# An antibody Fv against a bacterial ubiquitin Mut7-C domain-containing protein

Target sequence: MKKINIELRLFITLKQYLPEGSSEGRAVMSFDYGSTIGDIISILNIPVDQQKLILINGVSQGISDEINTRVLNDGDIVSMFPPVGGG

Starting Fv: VH: EVQLQQSGPELVKPGASVKISCKASGYSLIVYRINWMKQSPEKSLEWIGEINLDTGSTTDNQKFKAKATLTVDKSSSTAYMQLKSLTSEDSAVYYCAREDFDYWGQGTSVTVSS VL: DIVLTQSPASLAVSLGQRATISCRASESLDPKGKYNIQWYQQKPGQPPKVLIYAASYLESGVPARFSGSGSGTDFSLNIHPVEEDDIAMYFCQQISESSATFGGGTKLEIK

A model of the two together, with the target as the first chain:
């Protein structure tokens, strides 16, 4: 099965969902080719009702569930932020 | 920790070309894409383009398309930027950075003098 | 095609006071593009260092006296209280799928 490598950067309270041994909210993880943002969320057991802002390589993907179908590319840096109250 | 090591300073004559390197090395993080930036003494930072270190594919700022050519040596994880037909307006410090702009090279000074 | 205009170009602030740096986009970044703004600090002889992601989220190790905010066309970086270590150039940046654009920079000095 062809694999891709993704760097995850989870911020603030979202850090709790990273694998043990992760350093400073960062981890590199392997996924199957064709994996999506939704697959990251599922594998990390991030609650489906947890709101999160997602960036891929510095570009905002938004907060909506539609983003969960976005296909990942090898070497993507995926950053996740909890929404801040009032902005 | 990611490290981006750039080649040393260049002093060149107008009309010449230079090739600047940016070698990626890391401990536990990924460097798959490299961005290039120009910083002149009197101007802000300008984005030149991005190159994928695995495929060699690029995304270029049209302003620099005729000036800069981005290439890669995949086996050494090294990105290159060639600047051609140099003029005094090309005198600047040039930086590389990975795709998230959180890790930058130390900069390469290019001075074009007549 | 987004142009970022920073103001002021130079700012002198007393120690302990507030510094506010403005970054204005040539068109509204709302709704999701407002999160494509990053802020950088650059000291002489060094590369830029990221301070803030997604308009308002601090990088690890950045002091809480730095903050970012904004939406639409108007974004700002605030430093309060200003300390001597903050003497530097500051840049905003907008990242898109096909480009990255920097503001013109702001030089912060202590008066």
């Amino acid at each position: 099965m062809k694999k891709i490598n993704i760097e995850l950067r989870l911020f603030i309270t979202l850090k709790q969902y990273l694998p043990e041994g992760s350093s400073e909210g960062r981890a590199v993880m392997s996924f199957d080719y064709g994996s999506t943002i939704g697959d990251i969320i599922s594998i990390l057991n991030i609650p489906v009702d947890q709101q999160k802002l997602i960036l891929i390589n510095g570009v905002s993907q938004g907060i909506s569930d539609e983003i969960n179908t976005r296909v990942l590319n090898d070497g993507d840096i995926v950053s996740m932020f909890p929404p801040v109250g009032g902005g | 920790e990611v490290q981006l090591q750039q080649s040393g300073p260049e002093l060149v004559k107008p009309g010449a070309s230079v090739k600047i390197s940016c070698k990626a090395s890391g401990y536990s993080l990924i460097v798959y894409r490299i961005n290039w930036m120009k910083q002149s003494p009197e101007k802000s930072l300008e984005w030149i383009g991005e190159i994928n270190l695995d495929t060699g594919s690029t995304t270029d700022n049209q302003k620099f398309k005729a000036k800069a050519t981005l290439t890669v040596d995949k086996s050494s994880s090294t990105a290159y930027m060639q600047l051609k037909s140099l003029t005094s307006e090309d005198s600047a410090v040039y930086y590389c950075a990975r795709e998230d702009f959180d890790y930058w090279g130390q900069g390469t000074s290019v001075t074009v003098s007549s | 095609d987004i142009v970022l205009t920073q103001s002021p170009a130079s700012l002198a602030v007393s120690l302990g006071q507030r510094a506010t740096i403005s970054c204005r986009a040539s068109e509204s970044l709302d709704p999701k593009g407002k999160y494509n703004i990053q802020w950088y600090q650059q000291k002489p002889g060094q590369p830029p260092k990221v301070l803030i992601y997604a308009a308002s989220y601090l990088e690890s190790g950045v002091p809480a006296r730095f903050s970012g905010s904004g939406s639409g066309t108007d974004f700002s970086l605030n430093i309060h209280p200003v300390e001597e270590d903050d003497i530097a150039m500051y840049f905003c940046q907008q990242i898109s799928e096909s480009s990255a654009t920097f503001g013109g920079g702001t030089k912060l000095e202590i008066k």

The site on this ubiquitin Mut7-C domain-containing protein was a β-sheet face and its surrounding loops. It included hydrophobic residues (F11, L53, I77, F81), a charged patch (E7, R9, R26), an acidic loop (D74 to D76) and an edge running from N57 to I63.

All structures and outcomes here came from a prediction model, and real binding may differ. Binder residues are marked VH or VL and numbered sequentially along each chain, and unmarked residues are the target's. Each round was compared with the template, the best design up to that point.

## The sheet face and its borders

Round 1 combined VH S28M, VL Y35Q and VL I95L, and underperformed the starting design badly in silico. VL Y35 had rested against L53 and S60, VL I95 against G58, and VH S28 had only grazed V28. Losing the aromatic ring may have mattered, but the variant could not be placed reliably, so the cause stayed open.

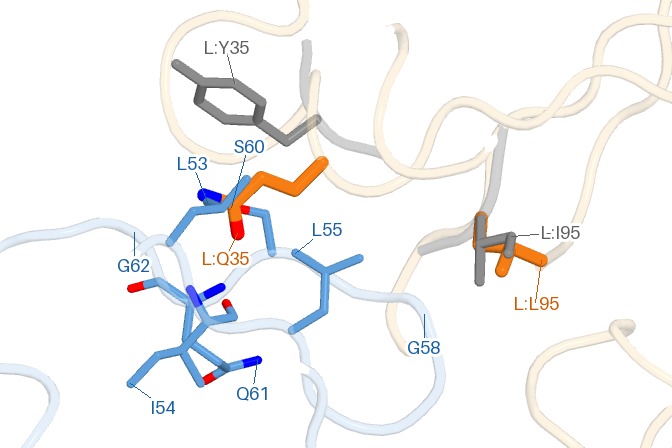
VL Y35Q and VL I95L overlaid on the earlier pose near L53, G58 and S60, with old side chains gray, new ones orange and target residues blue. Dashes in these pictures mark polar contacts in a single prediction; the description keeps to bonds found in a majority of the models.

In round 2, VH E99G, VH D100W and VL S96D together outperformed the template in silico, and all were carried forward. VH D100 had formed a salt bridge with R9 and a hydrogen bond to the G58 backbone. The tryptophan gave these up and spread across R9, F11, G58, I77, S79 and F81. A broad ring plausibly suited this largely nonpolar surface better than a carboxylate, though it was never tested alone. VH G99 lost most of the glutamate's contact with N57 and I77, while VL 96 stayed marginal.

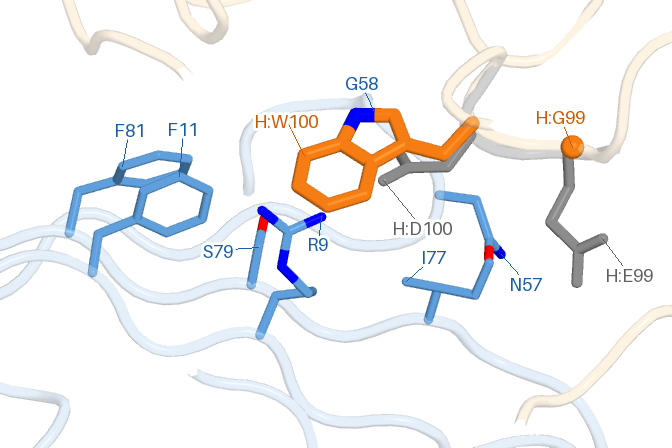
VH D100W and VH E99G with R9, F11, N57, I77 and F81.

Round 3 introduced VH L29R, VL Y57D and VL E97F, which fell far short of the template in silico. No dependable complex emerged. VL Y57 had covered F81, P82 and V84 and hydrogen-bonded to the P82 backbone, a role that aspartate seemed ill suited to fill. VH L29 had lain against E7 and R26, and VL E97 against V59, so those edits were suspects too.

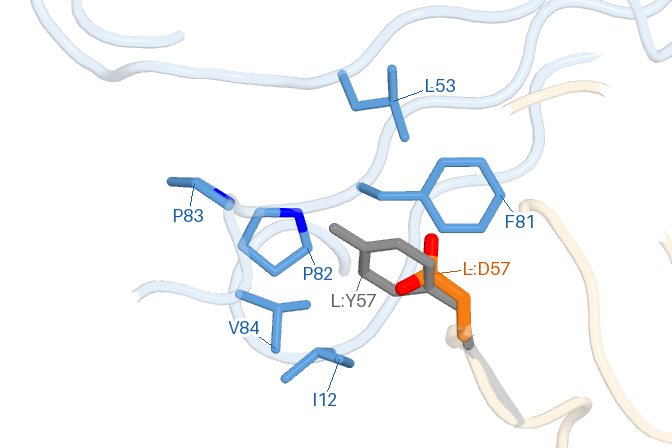
VL Y57D overlaid on the earlier pose beside F81, P82 and V84.

Round 4 made the single edit VH Y32R, which outperformed the template in silico and was kept. The tyrosine had hydrogen-bonded to D74 and leaned on D74 and G75. Arginine preserved that packing, bonded to the D74 backbone and added a salt bridge with its side chain. Matching the acidic loop with a positive charge was the likely benefit.

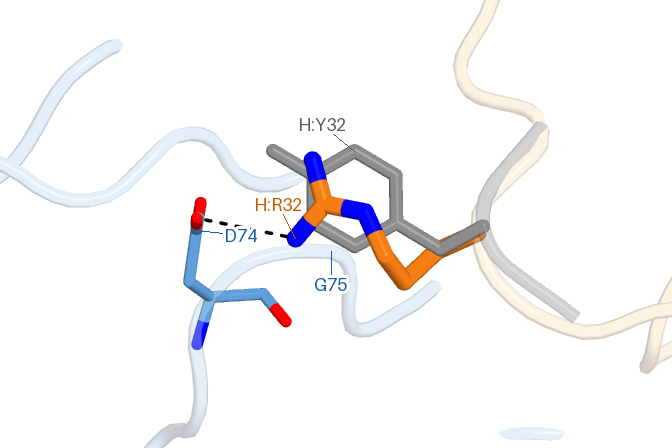
VH Y32R beside D74 and G75.

## CDR-H1, CDR-H3 and the light-chain loops

VL K34S, in round 5, performed about level with the template in silico and was not adopted. Neither lysine nor serine touched the target consistently.

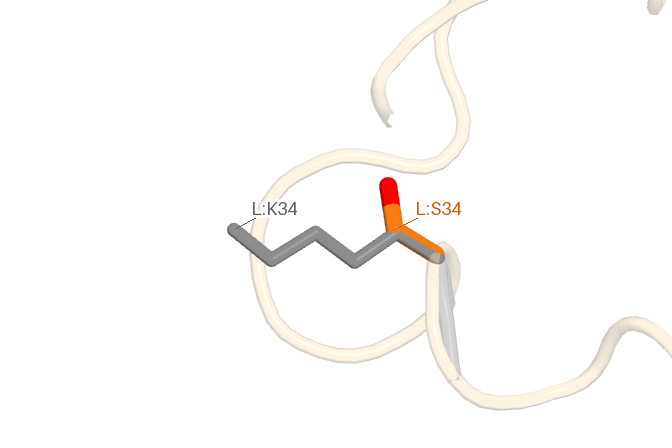
VL K34S, with no target residue near enough to show.

Round 6 brought VH R33S, VL Y53S and VL E59F, and the variant underperformed by a wide margin in silico. VH R33 had engaged N57 and D76, the framework residue VL Y53 had lain against F11 and F81, and VL E59 had paired with R9 and R26. Charge pairing and aromatic cover were removed together, and without a trustworthy pose their effects could not be separated.

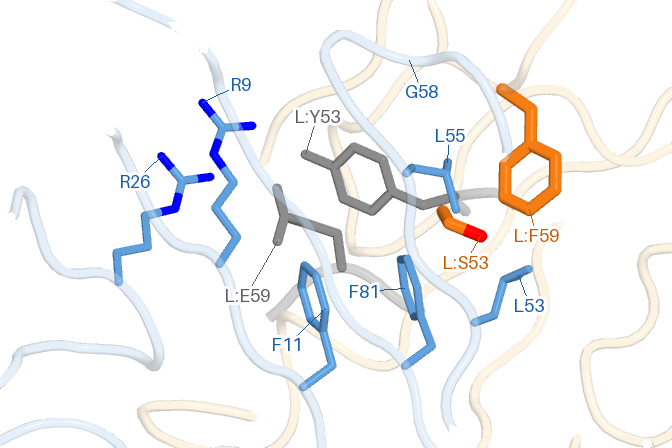
VL Y53S and VL E59F with R9, F11, R26 and F81.

Round 7 tested VH S28G, which roughly tied in silico, leaving the template unchanged. Both residues merely brushed V28, suggesting that the serine contributed little.

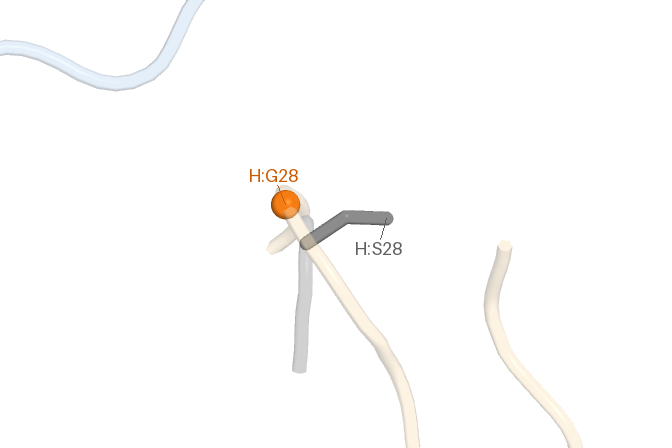
VH S28G, with no target residue within drawing range.

With VH G99T, VL K34S and the reversion VL D96S, round 8 outperformed the template in silico and replaced it. Threonine restored the contact with N57 and I77 that glycine had largely lacked, although VH R33 lost its hydrogen bond to N57. VL 34 stayed clear of the target and VL 96 only skimmed V59. Since VL K34S alone had been neutral, the compact threonine was the likeliest contributor, but removing the aspartate could also have helped.

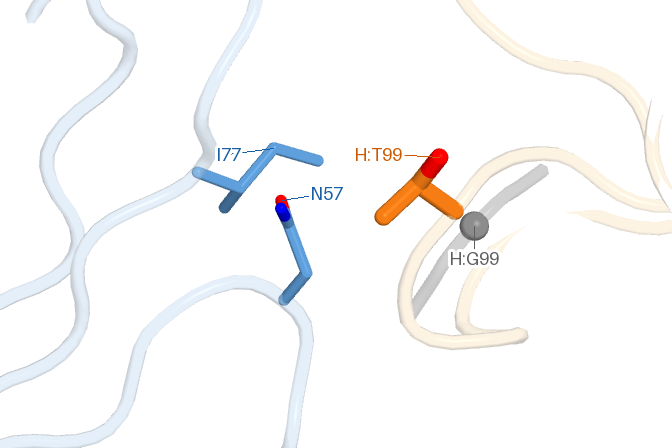
VH G99T next to N57 and I77.

Round 9 joined VL N36G, VL Y53S and VL S60A, and underperformed in silico. Glycine could not make the hydrogen bond from VL N36 to the target's S60 backbone, and VL S53 no longer reached F11 or F81. VL 60 remained peripheral. VH W100 gained contact with L55 and F81 at the expense of I77, which apparently did not compensate.

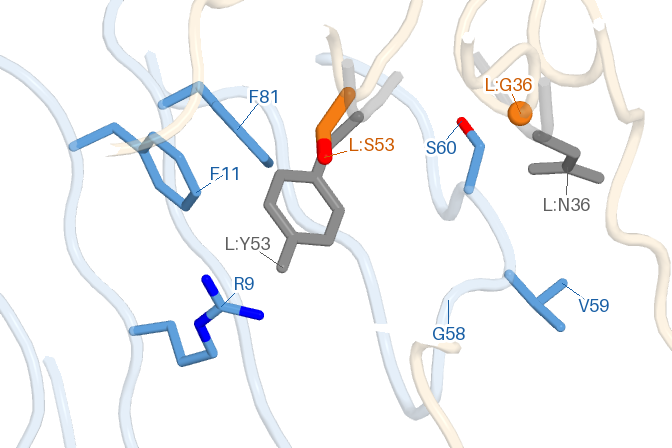
VL Y53S and VL N36G with F11, S60 and F81.

Round 10, comprising VH D102Q, VL N36S and VL Y57A, underperformed heavily in silico. The edits removed the charge that paired VH D102 with R26, shortened the side chain that bonded to the S60 backbone, and deleted the ring covering I12, F81 and P82. The model found no convincing arrangement, so any of these could have been responsible.

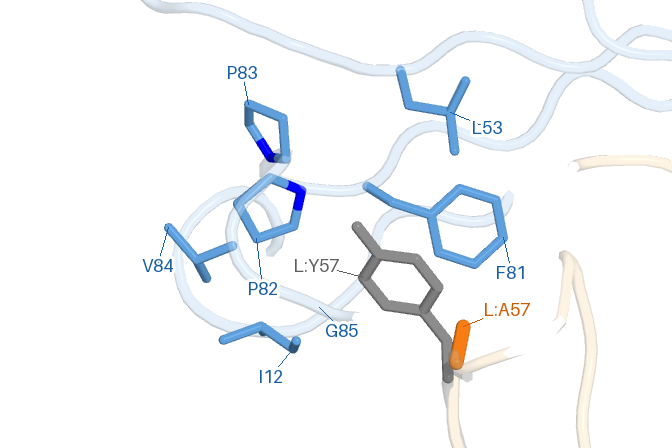
VL Y57A overlaid on the earlier pose near I12, F81 and P82.

In round 11, VL S56G made no appreciable difference in silico and was set aside. The serine had no lasting contact, and glycine only grazed G87 at the target's tail.

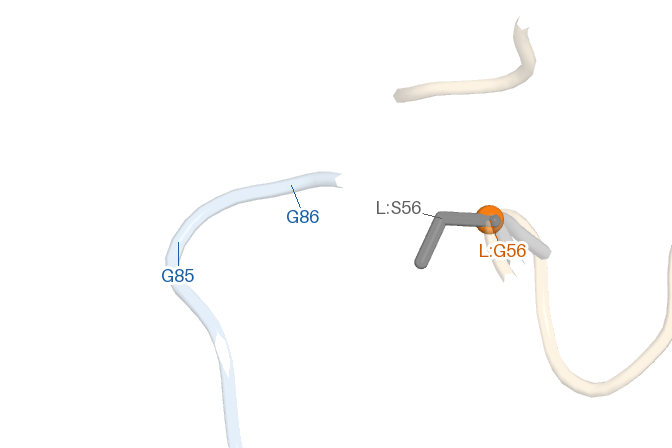
VL S56G near G85 and G86.

## The charged patch and the flanking loops

Round 12 applied VH R98Y, VH D102E and VL S56N, and greatly underperformed the template in silico. The salt bridge from VH R98 to E7 became a hydrogen bond, and VH E102 paired with R9 instead of R26. VL N56 just reached the tail. VH L29 also came away from E7 and R26, and VH I30 lost its backbone hydrogen bond to E7, suggesting that the disturbance had spread to CDR-H1.

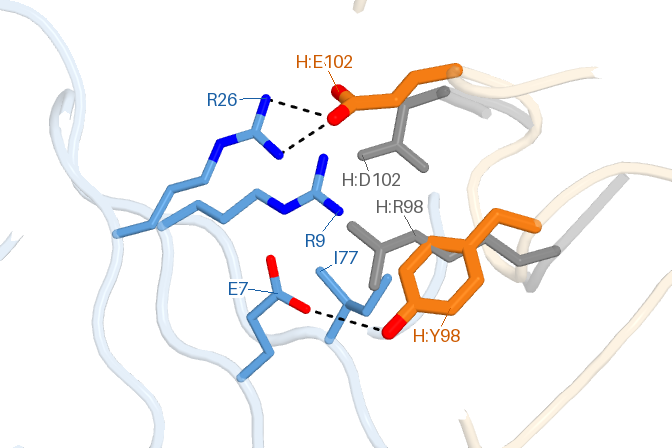
VH R98Y and VH D102E with E7, R9, R26 and I77.

For round 13 the edits were VH S28N, VH D102Y and VL S56R, which ended far behind the template in silico. VH Y102 lay against R26 and hydrogen-bonded to it, but the salt bridge was gone. The other edited positions made little or no contact. As in round 12, VH I30 lost its backbone bond to E7 and VH L29 left R26. The short aspartate may have helped hold this region in place.

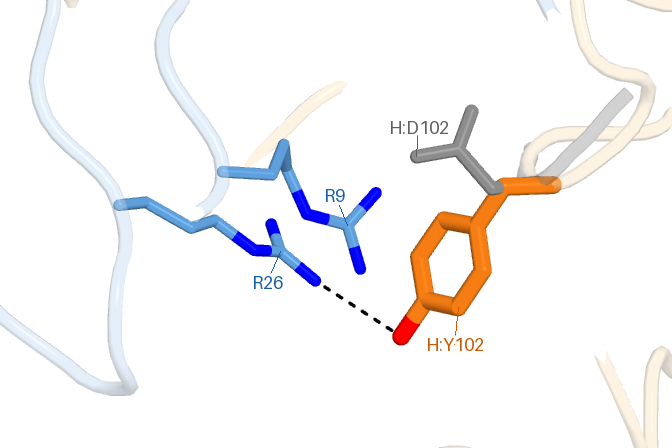
VH D102Y with R9 and R26.

VH R32P, VH T99A and VL E97P made up round 14, which underperformed sharply in silico. VH P32 kept contact with G75 but could not pair with D74, and VL P97 stayed on V59 without the glutamate's salt bridge to R70. VH A99 scarcely reached N57 and I77. The losses agreed with rounds 4 and 8, though proline could also have strained the loops.

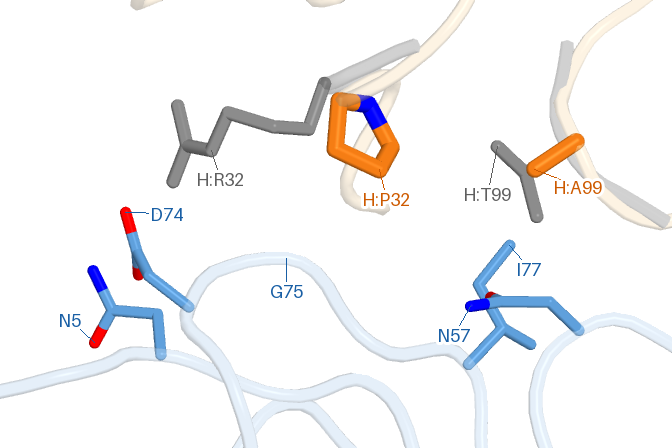
VH R32P and VH T99A with N57, D74, G75 and I77.

Round 15 combined VL Y35R, VL N36Y and VL Y57P, and in silico the template outperformed it by far. VL R35 abandoned the tyrosine's contacts with L53 and I63. The S60 backbone bond from VL N36 disappeared, as did the neighbouring one from VL K32. VL P57 still touched F81 but no longer I12 or P82. The light chain seemed to have lost its hold on both sides of the hydrophobic patch.

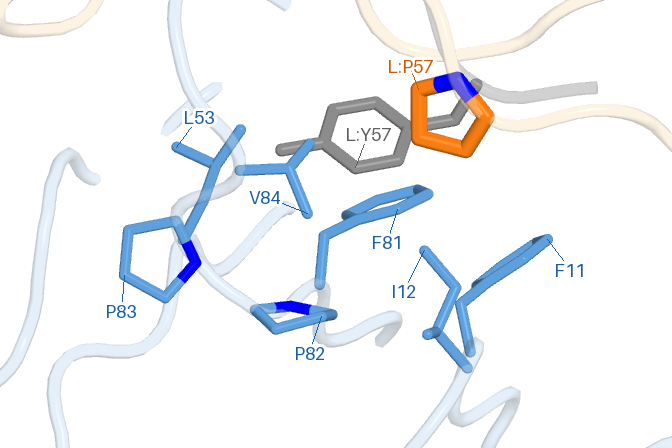
VL Y57P with I12, F81 and P82.

In round 16, VH R98L, VL E59M and VL S60L underperformed severely in silico. Nonpolar side chains replaced VH R98, the partner of E7, and VL E59, the partner of R9 and R26, along with a marginal serine. Leaving the charged patch short of partners was a plausible cause, but the predicted complex was too uncertain to confirm it.

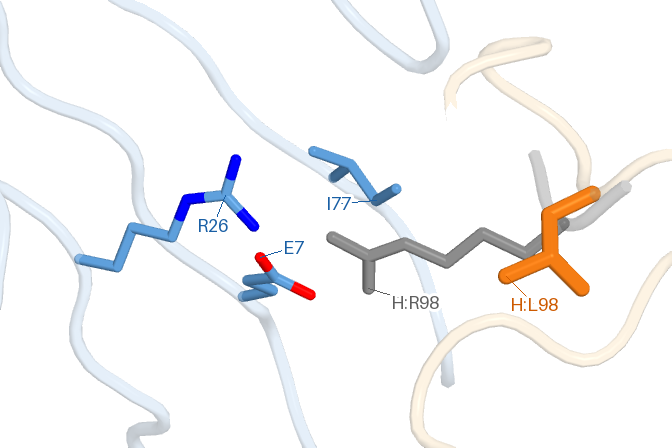
VH R98L with E7, R26 and I77.

Round 17 tried VH I30H, VH R32G and VH T99K, and the set underperformed in silico. VH I30 had nestled among N5, I6, E7, V28 and G75, with its backbone bonded to E7, whereas histidine only brushed D74 and G75. VH G32 lost touch with the acidic loop, and VH K99 retained N57 but not I77. Looser packing and the missing salt bridge probably both contributed.

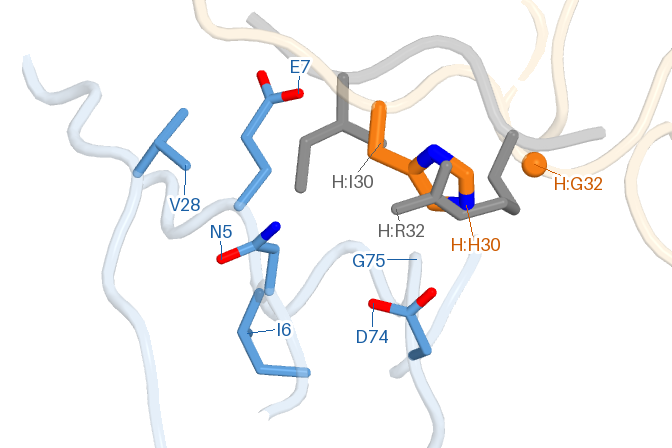
VH I30H and VH R32G with E7, V28, D74 and G75.

## The assembled interface

The best design was the template from round 8. It differed from the start by VH Y32R, VH E99T, VH D100W and VL K34S, outperformed it by a large margin in silico, and had a confidently predicted interface.

Final Fv: VH: EVQLQQSGPELVKPGASVKISCKASGYSLIVRRINWMKQSPEKSLEWIGEINLDTGSTTDNQKFKAKATLTVDKSSSTAYMQLKSLTSEDSAVYYCARTWFDYWGQGTSVTVSS VL: DIVLTQSPASLAVSLGQRATISCRASESLDPKGSYNIQWYQQKPGQPPKVLIYAASYLESGVPARFSGSGSGTDFSLNIHPVEEDDIAMYFCQQISESSATFGGGTKLEIK

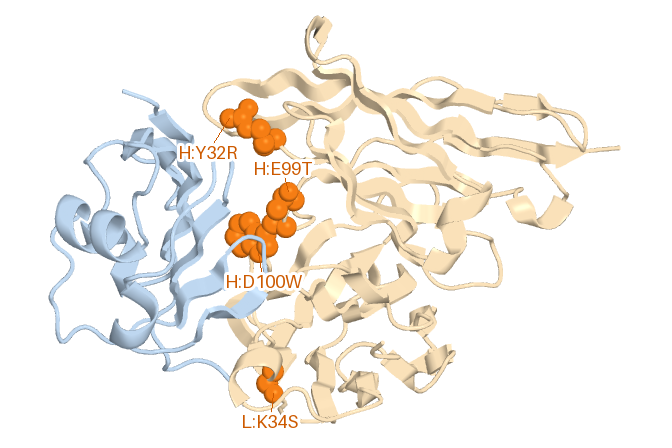
The whole final complex, with the target pale blue, the binder pale orange and side chains that differ from the start as orange spheres.

The predictions favored aromatic cover over the target's hydrophobic face: tryptophan at VH 100 over F11 and I77, and tyrosines at VL 53, VL 57 and VL 35 over F81, I12 and L53. Compact side chains suited the borders, with VH T99 beside N57 and I77, and VH I30 against the strand carrying E7.

Around that core, they favored complementary charges: arginines at VH 32, VH 33 and VH 98 for D74, D76 and E7, and acids at VH 102, VL 59 and VL 97 for R26, R9 and R70. Only VH R32 was supported by a single edit, so the other preferences were inferred from combinations. Small side chains were interchangeable at VH 28 and VL 56, and VL 34 tolerated lysine or serine.

On these predictions, the changes to avoid were replacing the light-chain tyrosines, removing those charged partners, and disturbing the hydrogen bonds to the backbone of target residues E7, S60 and P82.